Biochemist: What surface does the binder cover on this STAS/SEC14 domain-containing protein from Cytophagales?

The target: MITEVFSAPYATASYDSETLCITLVWNGSPTKDEYKQPFLAMIAFGRKTRVDSMLSDISQQGIISPDNRKWFEKEMMPQAVEAGLKRAAIVTNGNAFKLYYINLILSAVNKFPIVTKLFNKRPEAYEWLHSFQVAAVKK

The starting minibinder: QEEEYIEFYYYSGGKWRSRLLLEKNAAKFNAFASRYEKDLNADPGKIFKFNDEFEELMEEILEEIDEELAEQ

Modelled complex:
């Protein structure tokens, strides 16, 4: 079952109960306050519902301020760990500005026990996330 | 004593790749980020003004990665 967790012109988040995965898709450059909103909604959702993994597609995301990046590391990552998030896939192209942002963000994420991997397209990211659940299937 | 490593991500051959990088080389990247922090908080789009400097920095970092691989 797919549940809408957050929806705004700048970002959408949906939860798939079959895979325990939230998919977050960014569109454009959020304001400093808008940047926080989908993360806060996902944390509140994850306190009430089991969420094992997340896919964040930033390919259409604009540039994020250093203040927002520092907020993410200081305020959001600890709450994601506490809520039980185990794996994250980040989907984006490899242009110069994404390289800048990715290295700053993953420097923060790698301090936490969340297994994170980069992809340039969603199907490969989902395949990787799904592989952790399929390995436990009995027949 | 300064032999700390961090994972550094780059895009090559149509794929994301990573490798461990000595902290001294990561410091160049962090210094770049710190130098422009005020400007980028005021206007994140200013990153485009720094594009040539950033690309040169990335070339230096990637060149150092290639040299480390060649030491094997």
């Amino acid at each position: 079952m797919i549940t809408e967790v957050f929806s705004a012109p700048y970002a959408t988040a949906s939860y798939d109960s079959e895979t325990l995965c939230i998919t977050l898709v960014w569109n454009g450059s959020p304001t400093k306050d808008e940047y926080k909103q989908p993360f806060l909604a996902m944390i509140a959702f994850g306190r009430k519902t089991r969420v094992d993994s997340m896919l964040s597609d930033i390919s259409q995301q604009g540039i994020i301020s250093p203040d927002n990046r520092k907020w993410f590391e200081k305020e959001m990552m600890p709450q994601a760990v506490e809520a039980g998030l185990k794996r994250a896939a980040i989907v984006t192209n490899g242009n110069a500005f994404k390289l800048y942002y990715i290295n700053l963000i993953l420097s923060a994420v790698n301090k936490f026990p969340i297994v994170t991997k980069l992809f340039n397209k969603r199907p490969e990211a989902y395949e990787w996330l799904h592989s952790f659940q399929v390995a436990a299937v009995k027949k | 004593q300064e032999e700390e490593y961090i994972e550094f991500y780059y895009y090559s051959g149509g794929k994301w790749r990573s490798r461990l990088l000595l902290e001294k080389n990561a410091a160049k990247f962090n210094a770049f980020a710190s130098r422009y922090e005020k400007d980028l908080n005021a206007d994140p789009g200013k990153i485009f003004k720094f594009n040539d400097e950033f690309e040169e920095l990335m070339e230096e970092i990637l060149e150092e990665i290639d040299e480390e691989l060649a030491e094997q």

Structural biologist: A largely hydrophobic helical stretch, target A96 to N110, with neighbouring strands and a more polar flank around P66, D67 and K70. The binder meets it with two strands and two helices. All structures and binding changes here are computed, not measured.

Biochemist: Take F to V at position 29, F to Y at 32, L to V at 40 and N to W at 51. Is the predicted binder stronger or weaker?

Structural biologist: Much weaker. Binder F29, F32 and L40, all in the first helix, originally cover target Y100, N103, L104 and P66. Smaller valines may leave gaps, but the variant cannot be placed reliably, so the cause is uncertain.

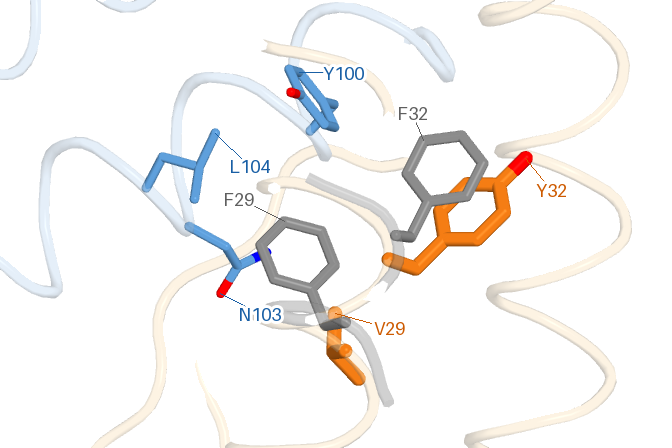
F to V at position 29 and F to Y at 32, overlaid on the parent pose near target Y100, N103 and L104, with old side chains gray, new ones orange and target residues blue. Only one of the repeated predictions is pictured each time, with dashes for its possible hydrogen bonds; a bond that most other predictions lack is treated as absent in the text.

Biochemist: Do Y to L at position 11, N to M at 41, I to V at 47 and F to N at 48 reduce predicted affinity?

Structural biologist: Yes, they reduce it, and the pose becomes uncertain. In the parent sequence, Y11 and N41 hydrogen-bond to target N120 and D67 respectively. Leucine and methionine side chains cannot, and the other substitutions probably thin the cover over target I63 and F97.

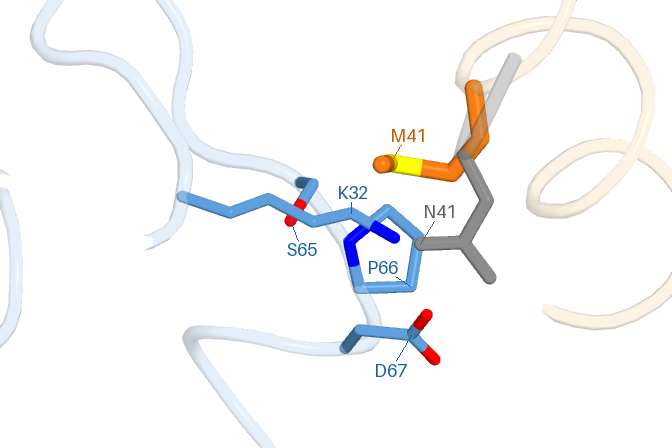
N to M at position 41, overlaid on the parent pose near target P66 and D67.

Biochemist: What would you anticipate from F to Q at position 8, F to Y at 29, A to W at 33 and I to T at 47?

Structural biologist: A predicted decline, with no dependable structure. Binder A33 sits against target Y100 and L104, where tryptophan may not fit, while threonine makes position 47 more polar beside target I63 and F97.

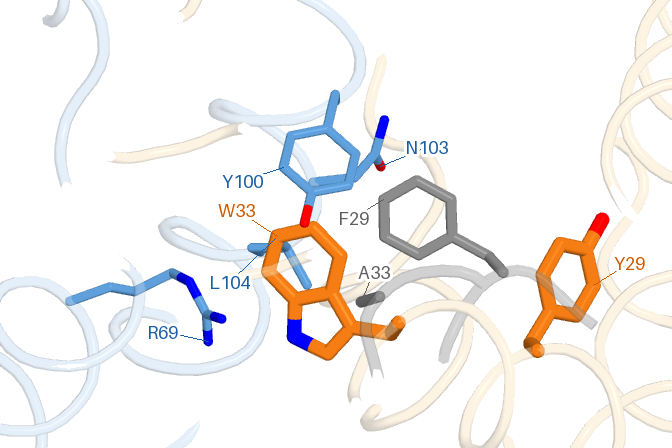
A to W at position 33 and F to Y at 29, overlaid on the parent pose near target Y100 and L104.

Biochemist: How do Y to F at position 10, F to M at 29, G to A at 45 and N to Y at 51 change binding?

Structural biologist: They leave predicted binding about as is. Binder M29 keeps target N103 and L104 but loses Y100, while binder Y51 gains firmer contact with target F97. Binder Y11 also loses its hydrogen bond. Gains and losses may cancel.

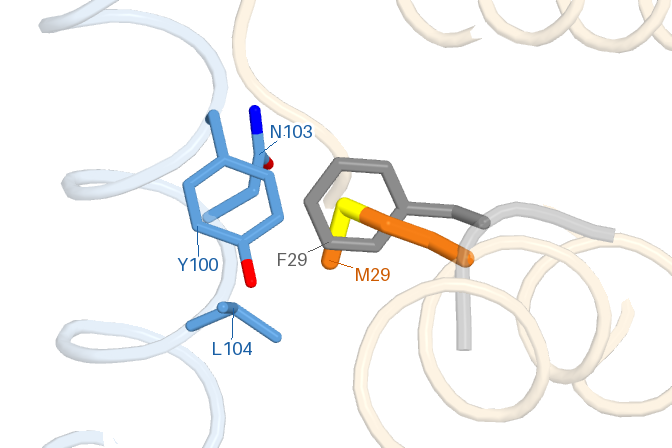
F to M at position 29, near target Y100, N103 and L104.

Biochemist: With N to K at position 41 and I to V at 47, is the model's binder stronger or weaker?

Structural biologist: Far weaker, with no trustworthy pose. Binder N41 hydrogen-bonds to both backbone and side chain of target D67. Lysine offers a complementary charge but may be too long for that geometry; the shortened side chain at 47 could also be responsible.

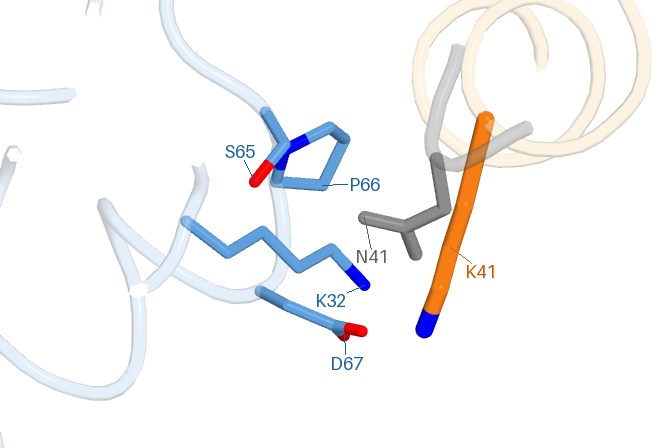
N to K at position 41, overlaid on the parent pose near target P66 and D67.

Biochemist: Do Y to L at position 9, L to M at 40, P to H at 44 and F to V at 48 lower affinity?

Structural biologist: Yes, sharply in the prediction, and the placement is unreliable. Binder Y9, on the first strand, spreads across target I102, N103, L106 and L118, while binder P44 and F48 meet target I63. Both patches are probably disturbed.

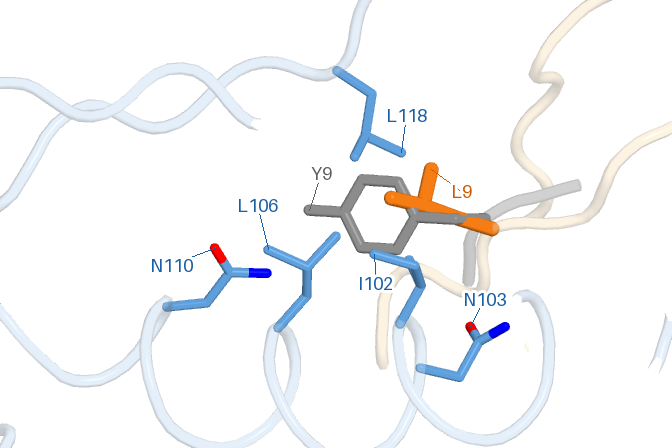
Y to L at position 9, near target I102, L106 and L118.

Biochemist: What do you expect from Y to F at position 9 and N to A at 51?

Structural biologist: Essentially no predicted change. Binder F9 loses the hydrogen bond to target N110 but keeps the ring contacts and the backbone bond to N103, suggesting the hydroxyl is dispensable. Binder A51 settles against target F97, which might compensate.

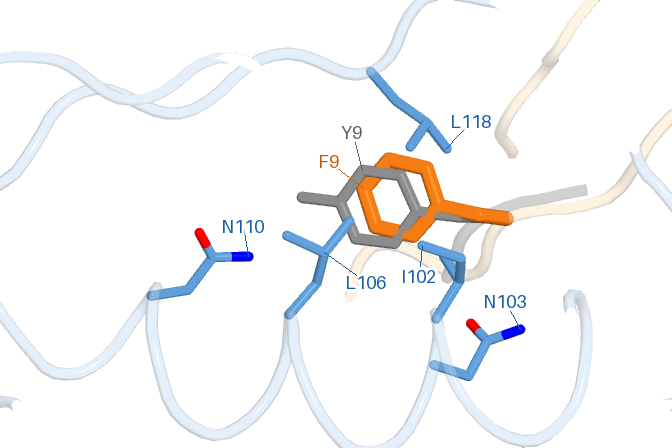
Y to F at position 9, near target N103, L106 and N110.

Biochemist: What do F to L at position 54 and M to I at 58 do?

Structural biologist: They boost predicted binding, giving a new parent sequence. In the second helix, L54 keeps target A96 and Y100 and trades L99 for F97. Binder I58 lies against target A96 and L99, where methionine only grazed L99. The pair seems to fit this hydrophobic ridge better, though neither is tested alone.

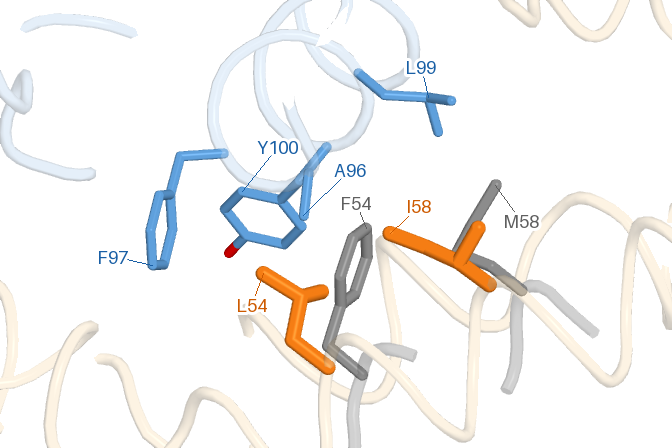
F to L at position 54 and M to I at 58, near target A96, F97, L99 and Y100.

Biochemist: Add G to E at position 45 and N to R at 51. Stronger or weaker?

Structural biologist: Stronger in the model, and both are carried forward. Binder E45 brushes target S29, and binder R51 touches target F97, as asparagine does in the parent. The contacts explain little. Arginine can lie favourably along an aromatic ring, and replacing glycine may steady the helix.

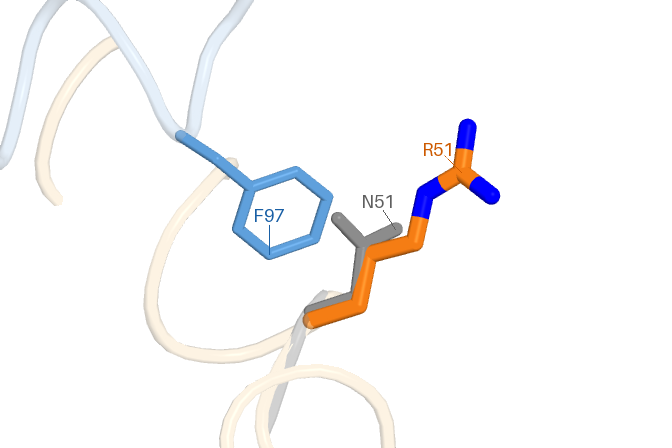
N to R at position 51, near target F97.

Biochemist: Do A to H at position 33 and L to I at 54 reduce predicted affinity?

Structural biologist: Yes, greatly. Binder H33 gains a hydrogen bond to target Y100, and I54 keeps leucine's partners. Yet binder Y9 loses target I102, and binder G14 its backbone bond to target N120. Perhaps a local misfit shifts the strands.

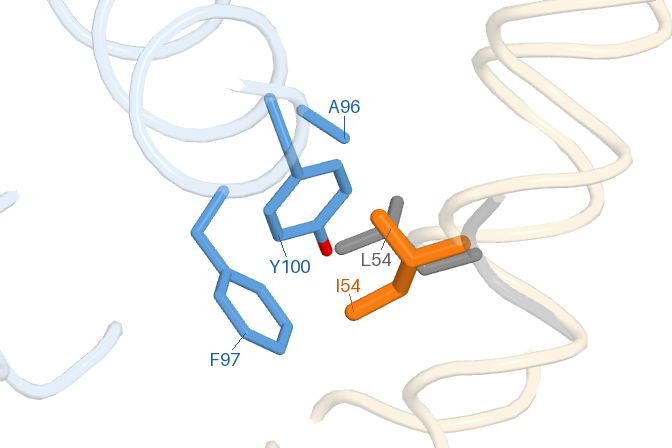
L to I at position 54, near target A96, F97 and Y100.

Biochemist: What would you anticipate from E to T at position 7, F to A at 32, E to D at 55 and I to H at 58?

Structural biologist: A steep predicted decline. Binder A32 cannot reach target Y100 as phenylalanine does, and the more polar H58 keeps target L99 but loses A96. Lost hydrophobic cover is the likely reason, since positions 7 and 55 remain peripheral.

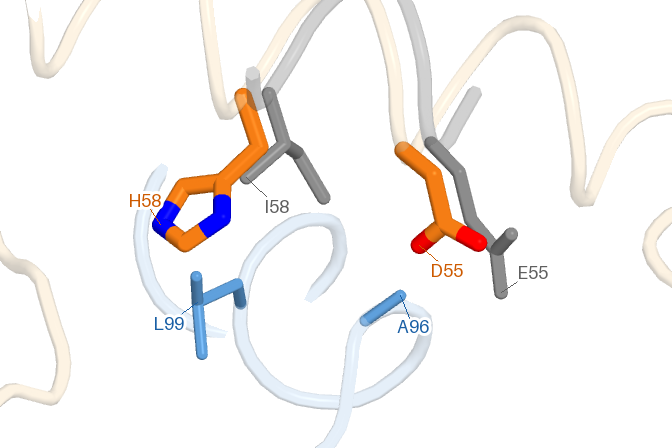
I to H at position 58 and E to D at 55, near target A96 and L99.

Biochemist: How do Y to F at position 10, F to T at 29, A to Y at 33 and F to Y at 48 affect binding?

Structural biologist: They erode predicted binding severely, leaving the pose in doubt. Threonine probably cannot replace binder F29 across target Y100, N103 and L104, and tyrosine at 33 may crowd the same patch.

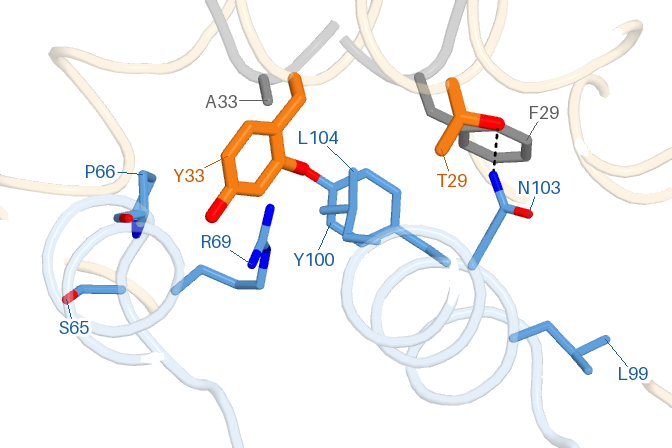
A to Y at position 33 and F to T at 29, near target Y100, N103 and L104.

Biochemist: With F to Y at position 8 and E to I at 37, would you call the binder stronger or weaker?

Structural biologist: Far weaker by prediction, without a settled pose. Isoleucine cannot make binder E37's salt bridge to target K70, which may outweigh removing a negative charge near target D67. Position 8 also gains a hydroxyl near target L99.

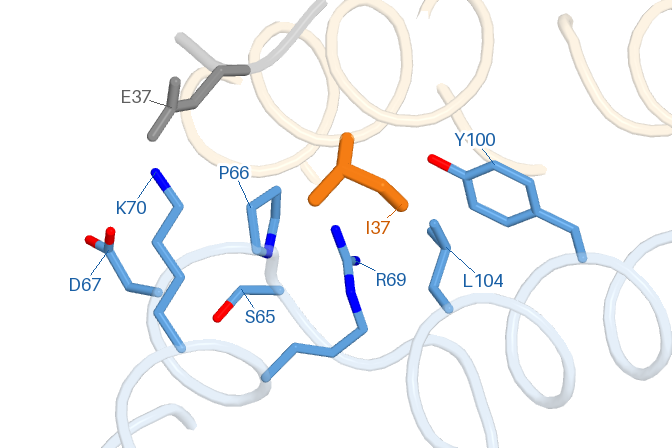
E to I at position 37, overlaid on the parent pose near target D67 and K70.

Biochemist: Do A to I at position 33 and P to V at 44 cost affinity?

Structural biologist: Yes, a great deal in the model, which finds no convincing placement. Binder P44 rests against target I63 and S65 and may shape the start of its helix. A branched side chain at 33 could also fit poorly near target Y100.

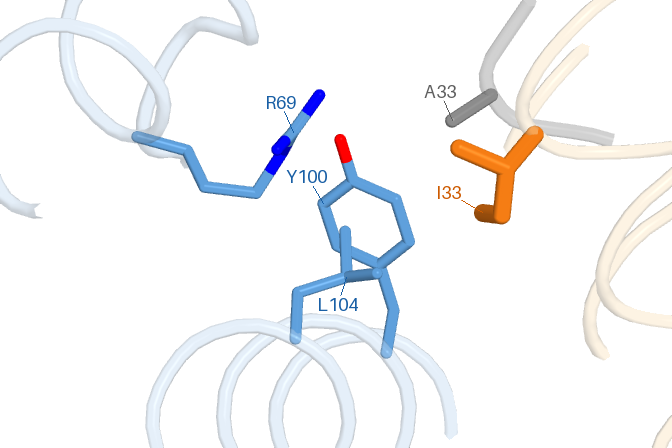
A to I at position 33, near target R69, Y100 and L104.

Biochemist: What do you expect from R to A at position 51 and L to F at 54?

Structural biologist: A large predicted decline. Both positions lose target F97, while binder I47 loses target Y100 and binder I58 loses target A96. Alanine at 51 appears tolerable in an earlier variant, so its effect may depend on its neighbours; the restored ring may displace the helix.

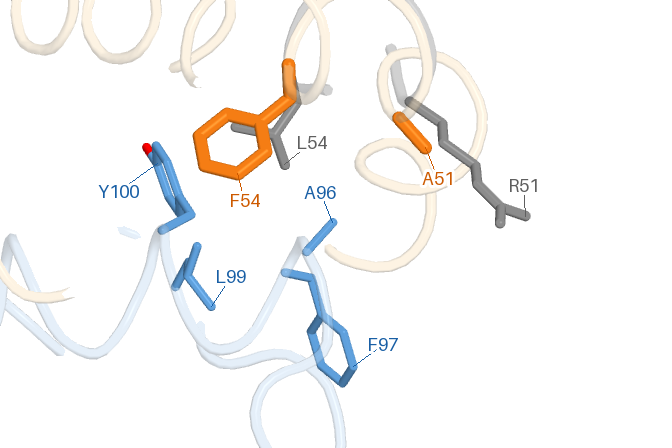
L to F at position 54 and R to A at 51, near target A96, F97 and Y100.

Biochemist: What happens with N to I at position 41, F to W at 48, L to I at 54 and I to F at 58?

Structural biologist: Predicted binding erodes badly. Binder I41 still touches target P66 and D67 but loses the hydrogen bonds to D67. Binder W48 loses target I63, and binder F58 trades target A96 for Y100. Extra bulk apparently does not compensate.

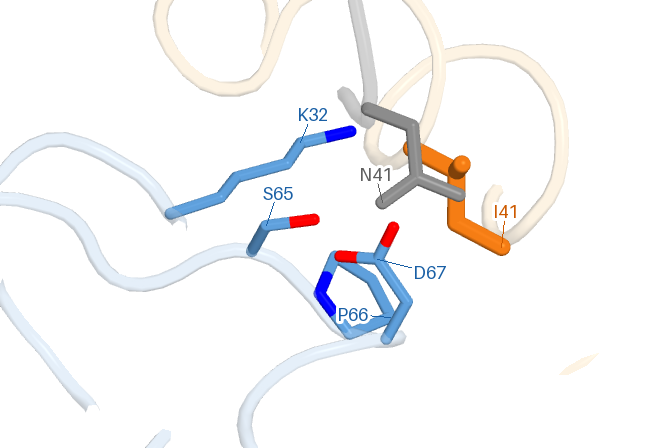
N to I at position 41, near target P66 and D67.

Biochemist: Consider Y to P at position 9, Y to F at 36, L to F at 54 and I to M at 58. Stronger or weaker?

Structural biologist: Much weaker, the model predicts, with an unresolved pose. Proline removes the ring of binder Y9 and the backbone NH a strand uses for hydrogen bonding, endangering the link to target N103. The favourable pair at 54 and 58 is also undone.

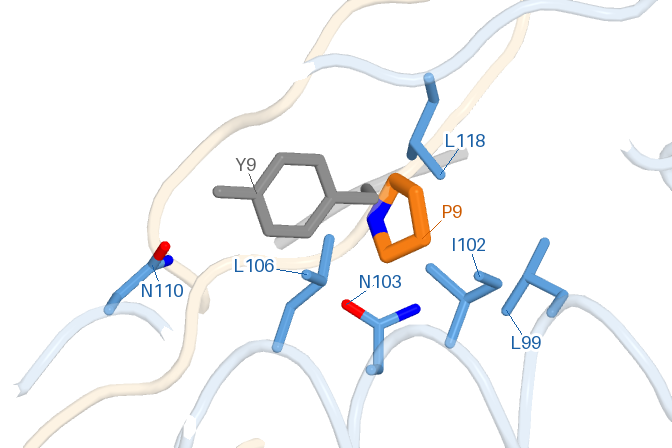
Y to P at position 9, overlaid on the parent pose near target I102, N103 and L106.

Biochemist: Do just Y to P at position 9 and L to F at 54 reduce predicted affinity?

Structural biologist: Yes, heavily, so the substitutions at 36 and 58 are not needed for the loss. The pose is again unreliable. I suspect the proline disrupts the strand, but phenylalanine at 54 could contribute.

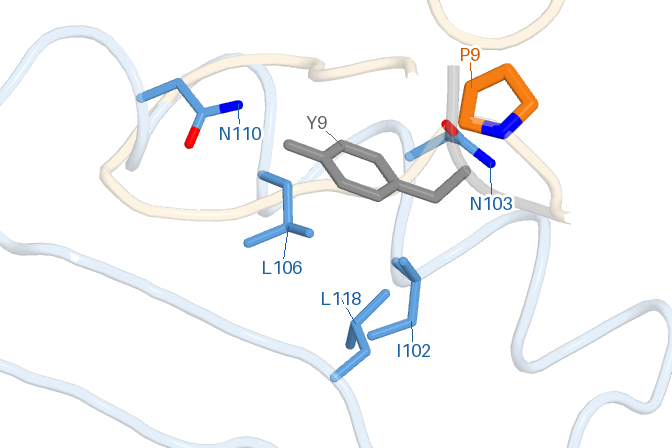
Y to P at position 9, overlaid on the parent pose near target N103, L106 and L118.

Biochemist: What would you anticipate from Q to N at position 1, S to K at 12, A to R at 33 and K to E at 49?

Structural biologist: A predicted improvement, and all are kept. Only R33 steadily touches the target, lying against L104; its flexible chain may fit where rings or branches struggle. Binder L54 regains target A96, and binder E37 no longer sits close to the like-charged target D67. No single substitution can take the credit.

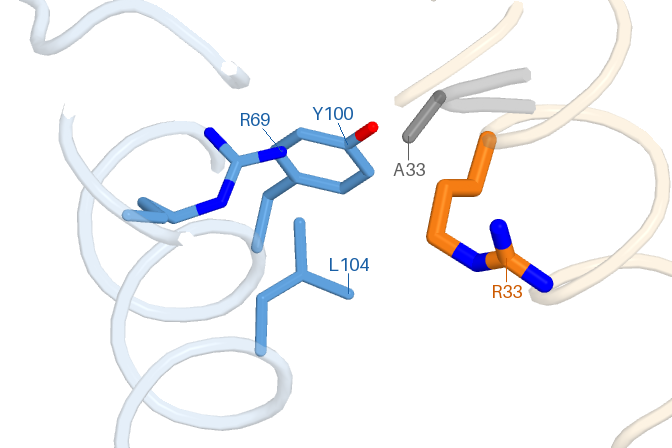
A to R at position 33, near target R69, Y100 and L104.

Biochemist: Which design is best overall?

Structural biologist: That last variant, predicted to bind far better than the start, with a confidently modelled interface.

Its sequence: NEEEYIEFYYYKGGKWRSRLLLEKNAAKFNAFRSRYEKDLNADPEKIFEFRDELEELIEEILEEIDEELAEQ

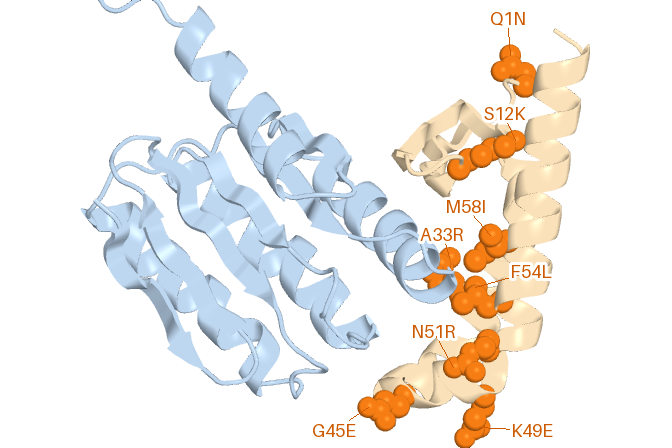
The final complex, with the target pale blue, the binder pale orange and side chains that differ from the start as orange spheres.

Biochemist: So what does this target want from a binder?

Structural biologist: The predictions favor broad hydrophobic cover with polar anchors at the edges. On the binder's strands, that means an aromatic ring at 9 over target I102, L106 and L118, with F8, Y11 and the never-substituted W16 alongside. In the first helix, large hydrophobic side chains at 29 and 32 cover target Y100 to L104, E37 pairs with target K70, and N41 hydrogen-bonds to target D67. In the second, P44, I47 and F48 cover target I63 and F97, while aliphatic L54 and I58 fit around target A96. Arginine appears to suit binder positions 33 and 51.

They disfavor proline at 9, small residues at 29 or 32, rings or branching at 33, replacing E37 or N41, and rings at 54 or 58. Because substitutions always come in groups, each preference remains an inference.